Biochemist: The target is chemotaxis protein CheY from Planctomycetota.

Its sequence is: MPTVLLVEDEDNVRLLYQQELEERGYEVICAADGKAAVELAQRAAPDVVIMDINLPEKMDGIESMSRILSQNKDIPVIINTGYSEYQDNFMSWAADAYILKSSDVGPLIDAVEDALRRRASSQPD

The starting minibinder is: SNLSPARRDAAIAALLDALSIVERRSSKPNLRKGVRSKAEAVLKRKVKKGEDVSDFVRNGVDHIYIFIPDLTPKERRRVERVERLLQ

Predicted starting complex, target first:
Amino acid sequence: MPTVLLVEDEDNVRLLYQQELEERGYEVICAADGKAAVELAQRAAPDVVIMDINLPEKMDGIESMSRILSQNKDIPVIINTGYSEYQDNFMSWAADAYILKSSDVGPLIDAVEDALRRRASSQPD
Amino acid sequence: SNLSPARRDAAIAALLDALSIVERRSSKPNLRKGVRSKAEAVLKRKVKKGEDVSDFVRNGVDHIYIFIPDLTPKERRRVERVERLLQ
């Protein structure tokens, strides 16, 4: 059962995404800020990270992603944000997908499945 | 801008050359396939608008070190060339 680290600071949004992911058979670990996300990524070794980069502090999401990837450069990271202007950033280009938030969770779920499929098909070594 | 047009263009070319290291060695498909072309598009817009490119080029160098932490001596010299052009 794949484990998803969901980084989202808005409680109602976080609960919605957690429920949608759990309904599809994923184990979900939640973080409400970037510091918690970095710590949980290290300790829990999730199979994929969903990162909202518009956290309360303006650099927190991008910096958190950088720290997670420094610890494990191969971990899939999906950016899920309400802002399109971060798409012209080197760190955002390292993400496996960049999803603009909407009421349709389908693109986010598809991105998670695609990232996990690519990870399973890559060479183990 | 702190860079003459000739030095600016040299720094851009050197960065795009150094980003080929990322395209060759990164395990991330989006970096392998598009980092150079995406960087070039941003830089072309900045040049067309007359914006200074130095911070973006420096940011690109910093990210090469993040994406490829074990650069060979030959690769490191290519990245260091970019840094020298920004000085």

Structural biologist: All the structures and effects we discuss come from computed predictions, not measurements.

Biochemist: The first step swaps binder residue F67 for methionine. Might the F67M variant be expected to bind the target more poorly?

Structural biologist: No, it is predicted to bind better, and it becomes the working design. Position 67 lies in the binder's third helix, and both side chains rest against the target's A94. Methionine keeps the nonpolar character while replacing a rigid ring with a flexible chain, so it may settle more easily against that small residue.

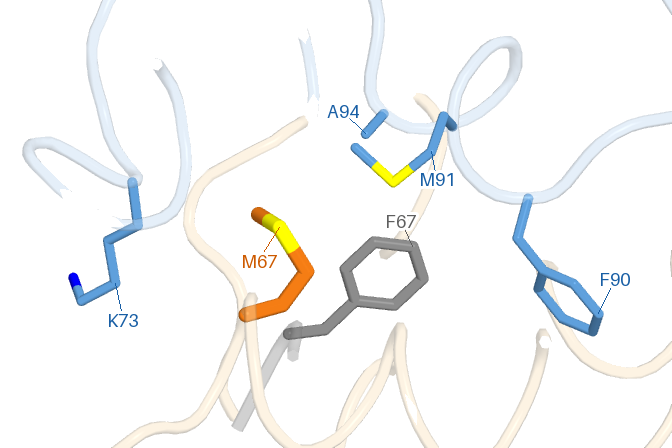
F67M near target residues K73, F90, M91 and A94, with the old side chain gray, the new one orange and the target's residues blue. Dashes in these pictures mark polar contacts in a single prediction; the discussion ignores those that don't recur across predictions.

Biochemist: Is the F56I variant a stronger binder than the working design?

Structural biologist: No, it is predicted to be weaker, so F56 stays. From the third helix, this phenylalanine reaches both F90 and W93 on the target, whereas isoleucine reaches only F90. Being hydrophobic seems insufficient here: the ring probably supplies the breadth to span those aromatic side chains.

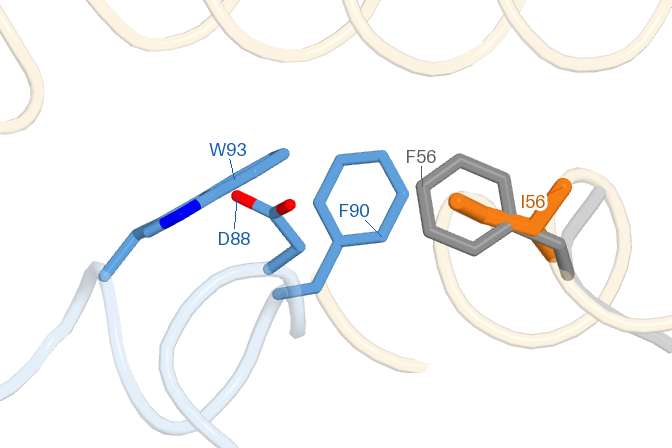
F56I beside the target's D88, F90 and W93.

Biochemist: Would the Y65K variant bind less well than the working design?

Structural biologist: No, it is expected to bind about as well, and the swap is not kept. Although position 65 is also in the third helix, neither tyrosine nor lysine makes lasting contact with the target, which may be why such different chemistry is tolerated.

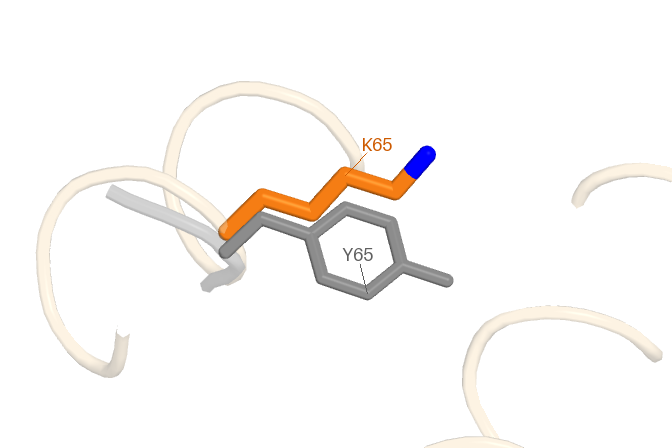
Y65K, with no target residue close enough to draw.

Biochemist: Which better describes the M67P variant, a stronger binder than the working design or a weaker one?

Structural biologist: A much weaker one, by prediction. Position 67 loses its hold on the target's A94, and a new contact between the binder's H63 and the target's M91 does not make up the difference. Proline lacks a backbone amide hydrogen and tends to distort helices, so the damage may extend beyond the lost packing. M67 stays.

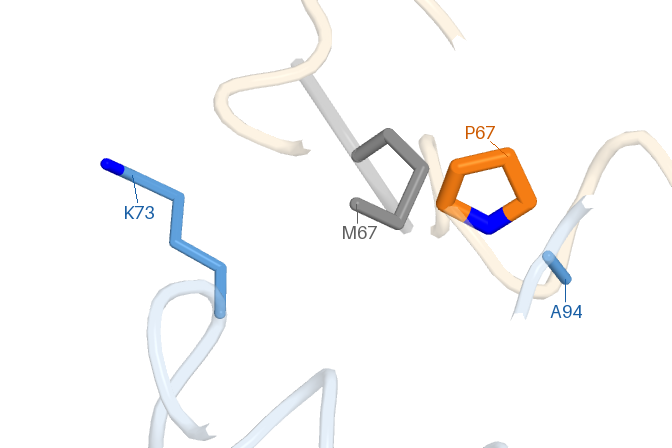
M67P near the target's K73 and A94.

Biochemist: Does K38L confer improved recognition of the target?

Structural biologist: No, predicted recognition worsens sharply, and K38 is retained. In the binder's second helix, both lysine and leucine lie against the target's W93, but the variant loses the hydrogen bond from the binder's N30 to the target's A95 backbone. Lysine's long chain and positive tip may suit the electron-rich tryptophan ring in a way that branched, neutral leucine cannot match.

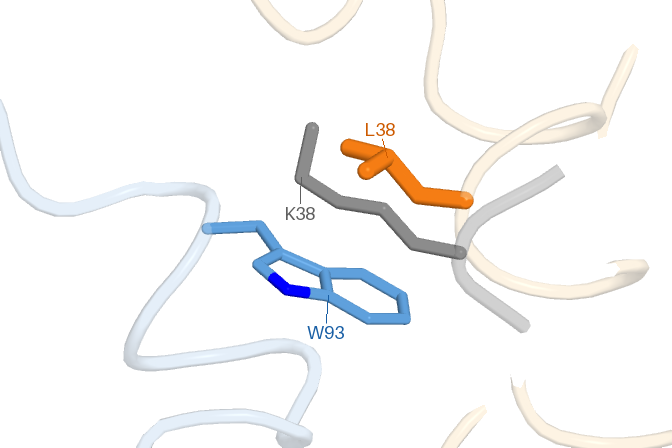
K38L next to the target's W93.

Biochemist: Might the double swap K28E/H63S be expected to bind more poorly?

Structural biologist: Yes, poorer binding is expected, so neither swap is kept. The binder's loop residue K28 touches the target's D74, hydrogen-bonds to its I75 backbone and forms a salt bridge with its D96. Glutamate gives these up and lies against the target's L69, while the binder's S27 loses its hydrogen bond to D74. In the third helix, serine at 63 still meets the target's F90, and the binder's N30 and M67 gain contacts with the target's A94 and F90, respectively. Putting a negative charge beside acidic residues is a plausible cause, but this step does not separate the swaps.

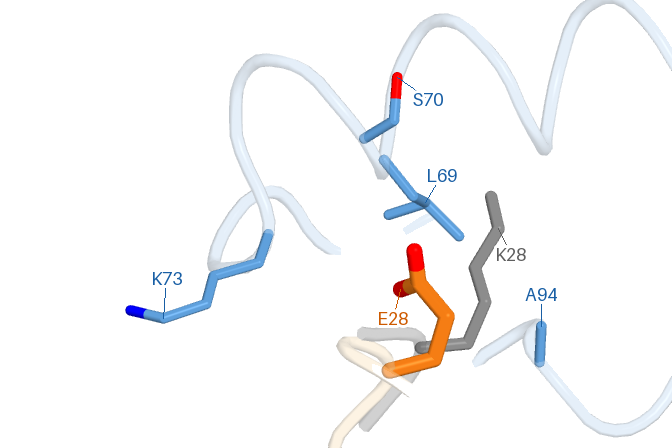
K28E near the target's L69, S70, K73 and A94, with the old binder laid onto the new pose.

Biochemist: Is the A39F/V42M variant a stronger binder than the working design?

Structural biologist: No, it is predicted to be far weaker and is set aside. In the second helix, A39 fits against the target's F90 and W93, and V42 against its D88 and W93. The variant cannot be placed on the target with confidence, so its contacts are unknown. Both replacements are larger, and either could crowd a closely fitted surface.

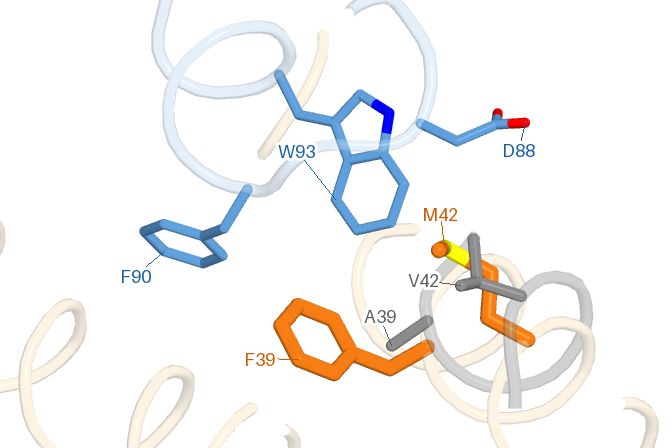
A39F/V42M with the target's D88, F90 and W93.

Biochemist: Would N59Q/Y65K bind less well than the working design?

Structural biologist: No, its modelled binding is about the same, and the working design stands. In the third helix, N59 only grazes the target's F90, while the longer glutamine settles against it. Position 65 again has no stable contact. Closer packing by a polar side chain need not bring a gain.

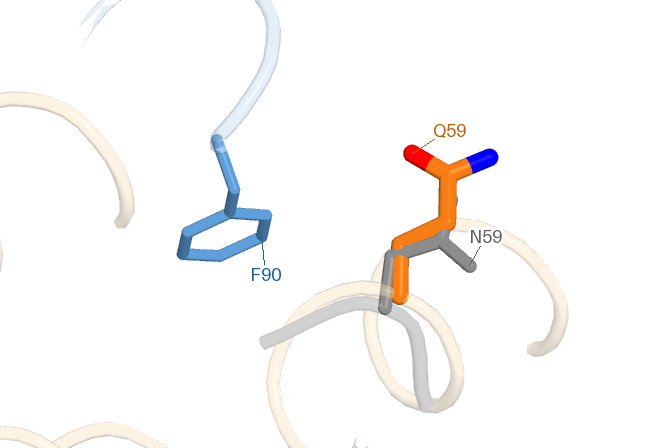
N59Q beside the target's F90.

Biochemist: Is K38S/H63Q better described as a stronger binder or a weaker one?

Structural biologist: A far weaker one in the prediction, so both swaps are dropped. Binder position 38 still touches the target's W93, and 63 still touches its F90, so the contacts alone do not explain the fall. Serine lacks lysine's length and charge, and a cost there would fit the K38L result, but the glutamine may also contribute.

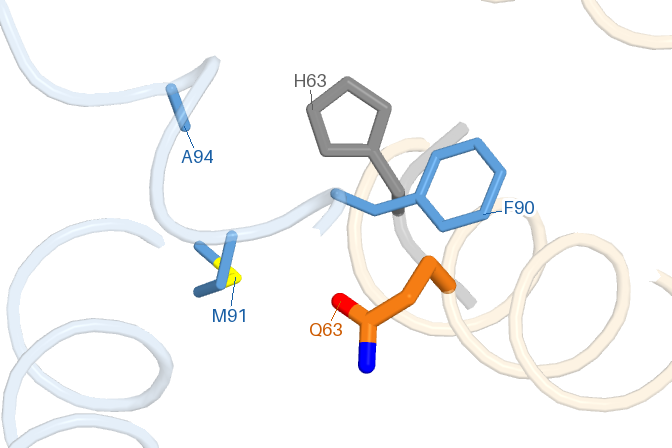
H63Q near the target's F90, M91 and A94.

Biochemist: Does A39Y improve recognition of the target?

Structural biologist: No, computed recognition is much worse, and A39 stays. Alanine sits against the target's F90 and W93, whereas the tyrosine variant has no reliable bound arrangement. This step isolates position 39 and suggests that there is room for a methyl group but not an aromatic ring, which also fits A39F/V42M.

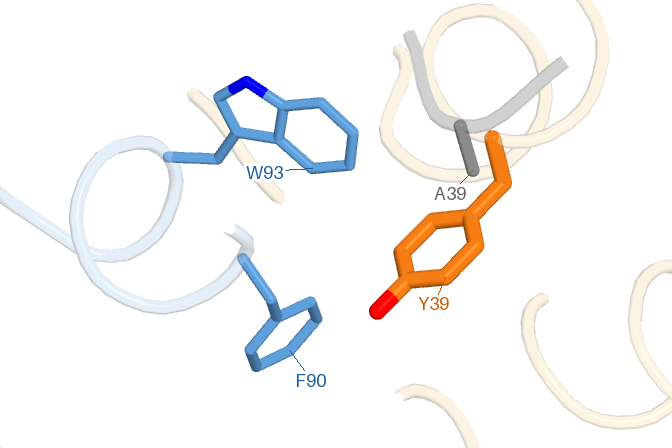
A39Y beside the target's F90 and W93.

Biochemist: Might A10E be expected to weaken binding?

Structural biologist: No, predicted binding is similar, and the swap is not adopted. Position 10 in the first helix has no persistent target contact with either side chain, so the added charge apparently has little to attract or repel.

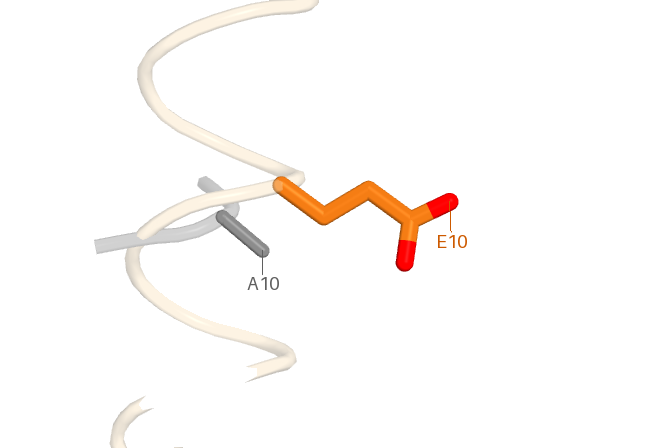
A10E, with no target residue near enough to show.

Biochemist: Is G60E/P69L a stronger binder than the working design?

Structural biologist: No, it is modelled as far weaker and is discarded. G60, in the third helix, just brushes the target's F90, and P69, in the following loop, rests on its K73. Where the variant would sit is uncertain. Glutamate may force bulk and charge against an aromatic surface, or losing proline may loosen the loop, and this step cannot distinguish the two.

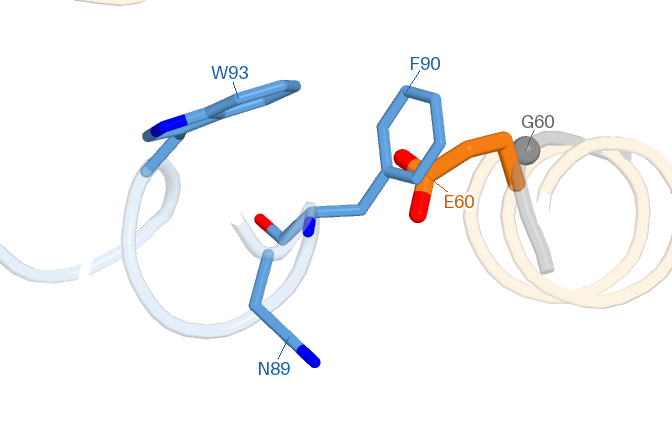
G60E near the target's N89, F90 and W93, with the variant laid onto the earlier design's pose.

Biochemist: Would K38D/N59L bind the target less well?

Structural biologist: Yes, much less well by prediction, so neither swap is carried forward. In the working design, K38 lies against the target's W93 and N59 skims its F90, but the variant yields no trustworthy placement. A short, negative aspartate could be a poor partner for tryptophan, in line with the other replacements of K38, though N59L may share the blame.

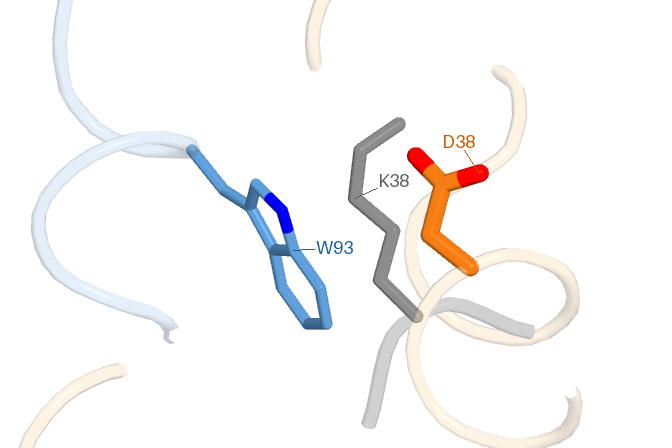
K38D next to the target's W93.

Biochemist: Which describes S27V/N30R, a stronger binder than the working design or a weaker one?

Structural biologist: A weaker one, as modelled, so the binder's loop stays as it is. S27 hydrogen-bonds to the target's D74, and N30 to its A95 backbone. Valine instead touches the target's K73, and arginine forms a salt bridge with its D96. The binder's H63 gains a hydrogen bond to the target's F90 backbone and packing against W93 and A94, but the binder's L31 and A39 lose touch with W93. The interface appears to shift, and the new interactions seem not to repay the lost ones.

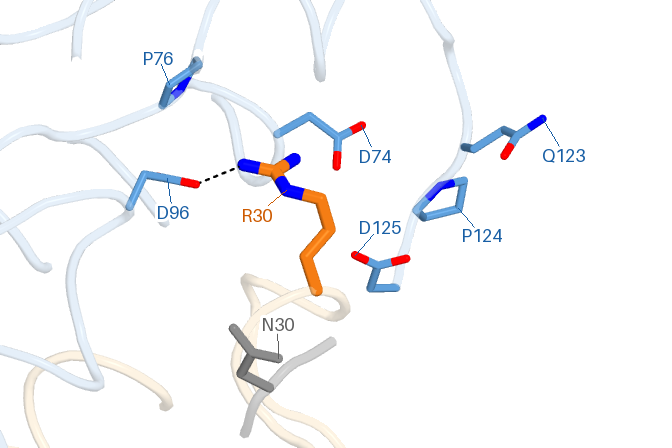
N30R near target residues including D74, P76 and D96, with the old binder laid onto the new pose.

Biochemist: Does S20N/A41E confer better recognition?

Structural biologist: No, predicted recognition is essentially unaffected, and the pair is not kept. Position 20 in the first helix and position 41 in the second make no sustained target contact before or after, which probably explains their tolerance.

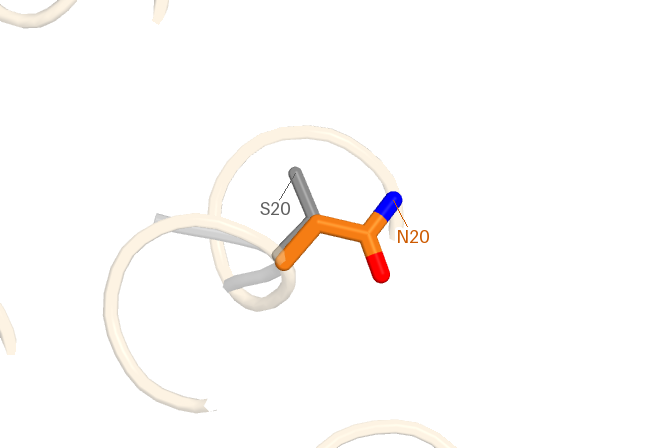
S20N, with no target residue within drawing range.

Biochemist: Might L15F/L31A be expected to bind more poorly?

Structural biologist: Yes, far poorer binding is expected, and both leucines stay. The binder's loop residue L31 covers the target's W93 and A94, while alanine scarcely reaches W93. The binder's A39 also loses W93. In the first helix, phenylalanine at 15 turns a glancing contact with the target's F90 into fuller packing, and the binder's I66 picks up the target's M91. Uncovering W93 may outweigh those gains, although neither swap is tested alone.

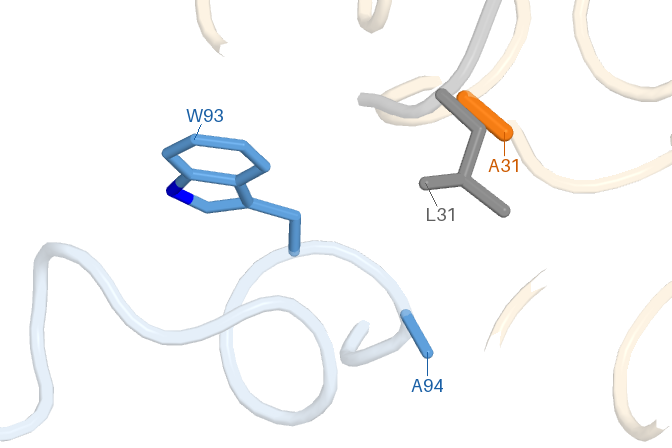
L31A beside the target's W93 and A94.

Biochemist: Is the A11L/H63L variant a stronger binder than the working design?

Structural biologist: Yes, it is predicted to be far stronger and becomes the working design, with F67M retained. Position 11, in the first helix, has no stable target contact as alanine or leucine. Leucine at 63 meets the target's F90, as histidine does, and the binder's M67 gains a contact with the target's K73. A nonpolar leucine plausibly suits the F90 ring better than polar histidine, serine or glutamine. However, A11L could help through the binder's own fold, so the credit belongs to the pair.

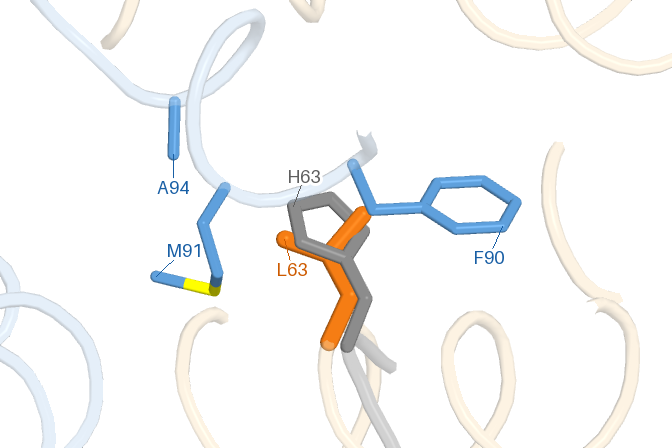
H63L near the target's F90, M91 and A94.

Biochemist: Would E80R bind less well than this new working design?

Structural biologist: No, it is expected to bind about as well, and E80 stays. The swap reverses a charge in the fourth helix, but neither side chain steadily engages the target.

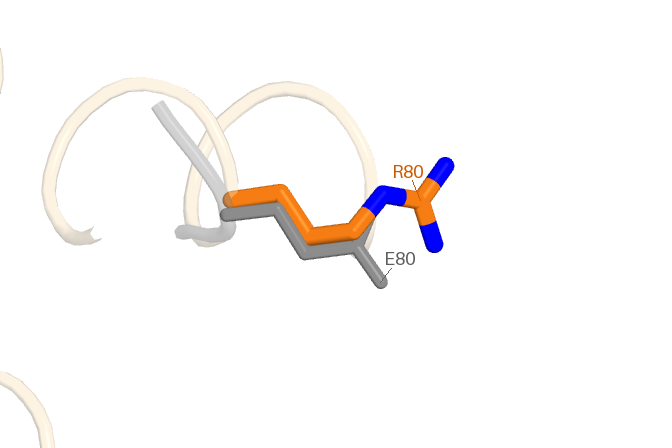
E80R, with no target residue close enough to appear.

Biochemist: Which better describes Y65K/E80R, a stronger binder or a weaker one?

Structural biologist: Neither; its predicted binding is about equivalent, and the pair is not adopted. Both binder positions remain without lasting target contacts, and swaps that make little difference separately also make little difference together here.

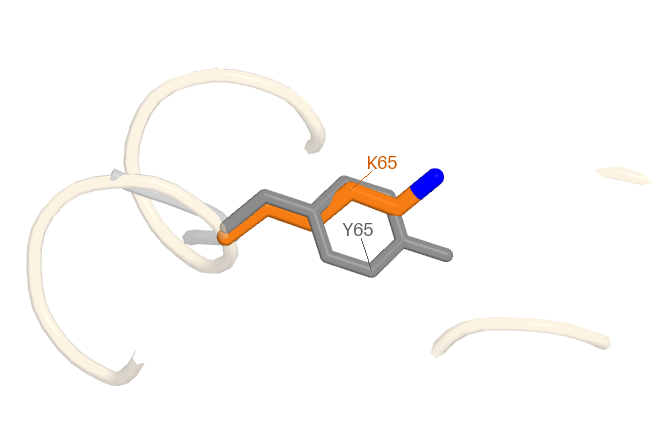
Y65K in the double variant, with no target residue near enough to draw.

Biochemist: Which design comes out best overall?

Structural biologist: The one carrying A11L/H63L/F67M. It is predicted to bind far better than the starting design, and its interface is modelled with confidence.

Its sequence is: SNLSPARRDALIAALLDALSIVERRSSKPNLRKGVRSKAEAVLKRKVKKGEDVSDFVRNGVDLIYIMIPDLTPKERRRVERVERLLQ

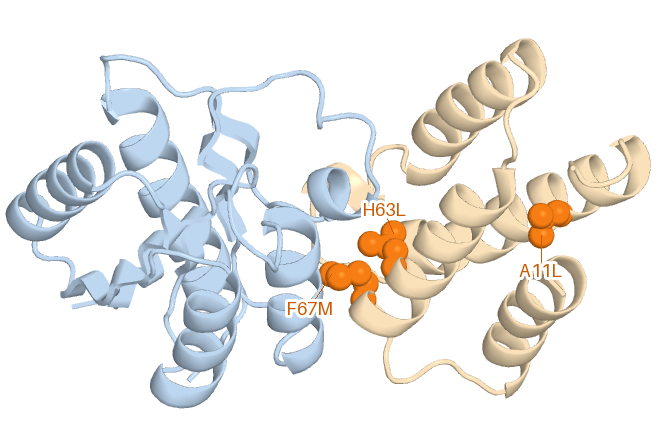
The whole final complex, with the target pale blue, the binder pale orange and the side chains changed by A11L/H63L/F67M as orange spheres.

Biochemist: So what does this target want from a binder?

Structural biologist: The predictions favor a closely fitted, largely nonpolar surface around the target's F90 and W93. In the best design, binder residues L19, A39 and L63 meet F90, while L31, K38 and V42 meet W93, and V35 and F56 span both. Shape matters alongside hydrophobicity: the preferred residues are a small alanine at 39, an aromatic ring at 56, lysine at 38 and a flexible methionine at 67. Leucine is favored at 31 and 63, though that evidence comes from paired swaps, and L63 arrives together with L11.

Around this patch, the favored design keeps its polar anchors. Binder S27 bonds to target D74, binder K28 to target D96 and the I75 backbone, and binder N30 to the target's A95 backbone. The binder's R45, never swapped, pairs with the target's D88. The predictions argue against bulky rings at 39, proline at 67 and replacing K38, and more tentatively against acidic residues at 28 or 60. Binder positions 10, 20, 41, 65 and 80 tolerate the swaps tried but offer no predicted gain.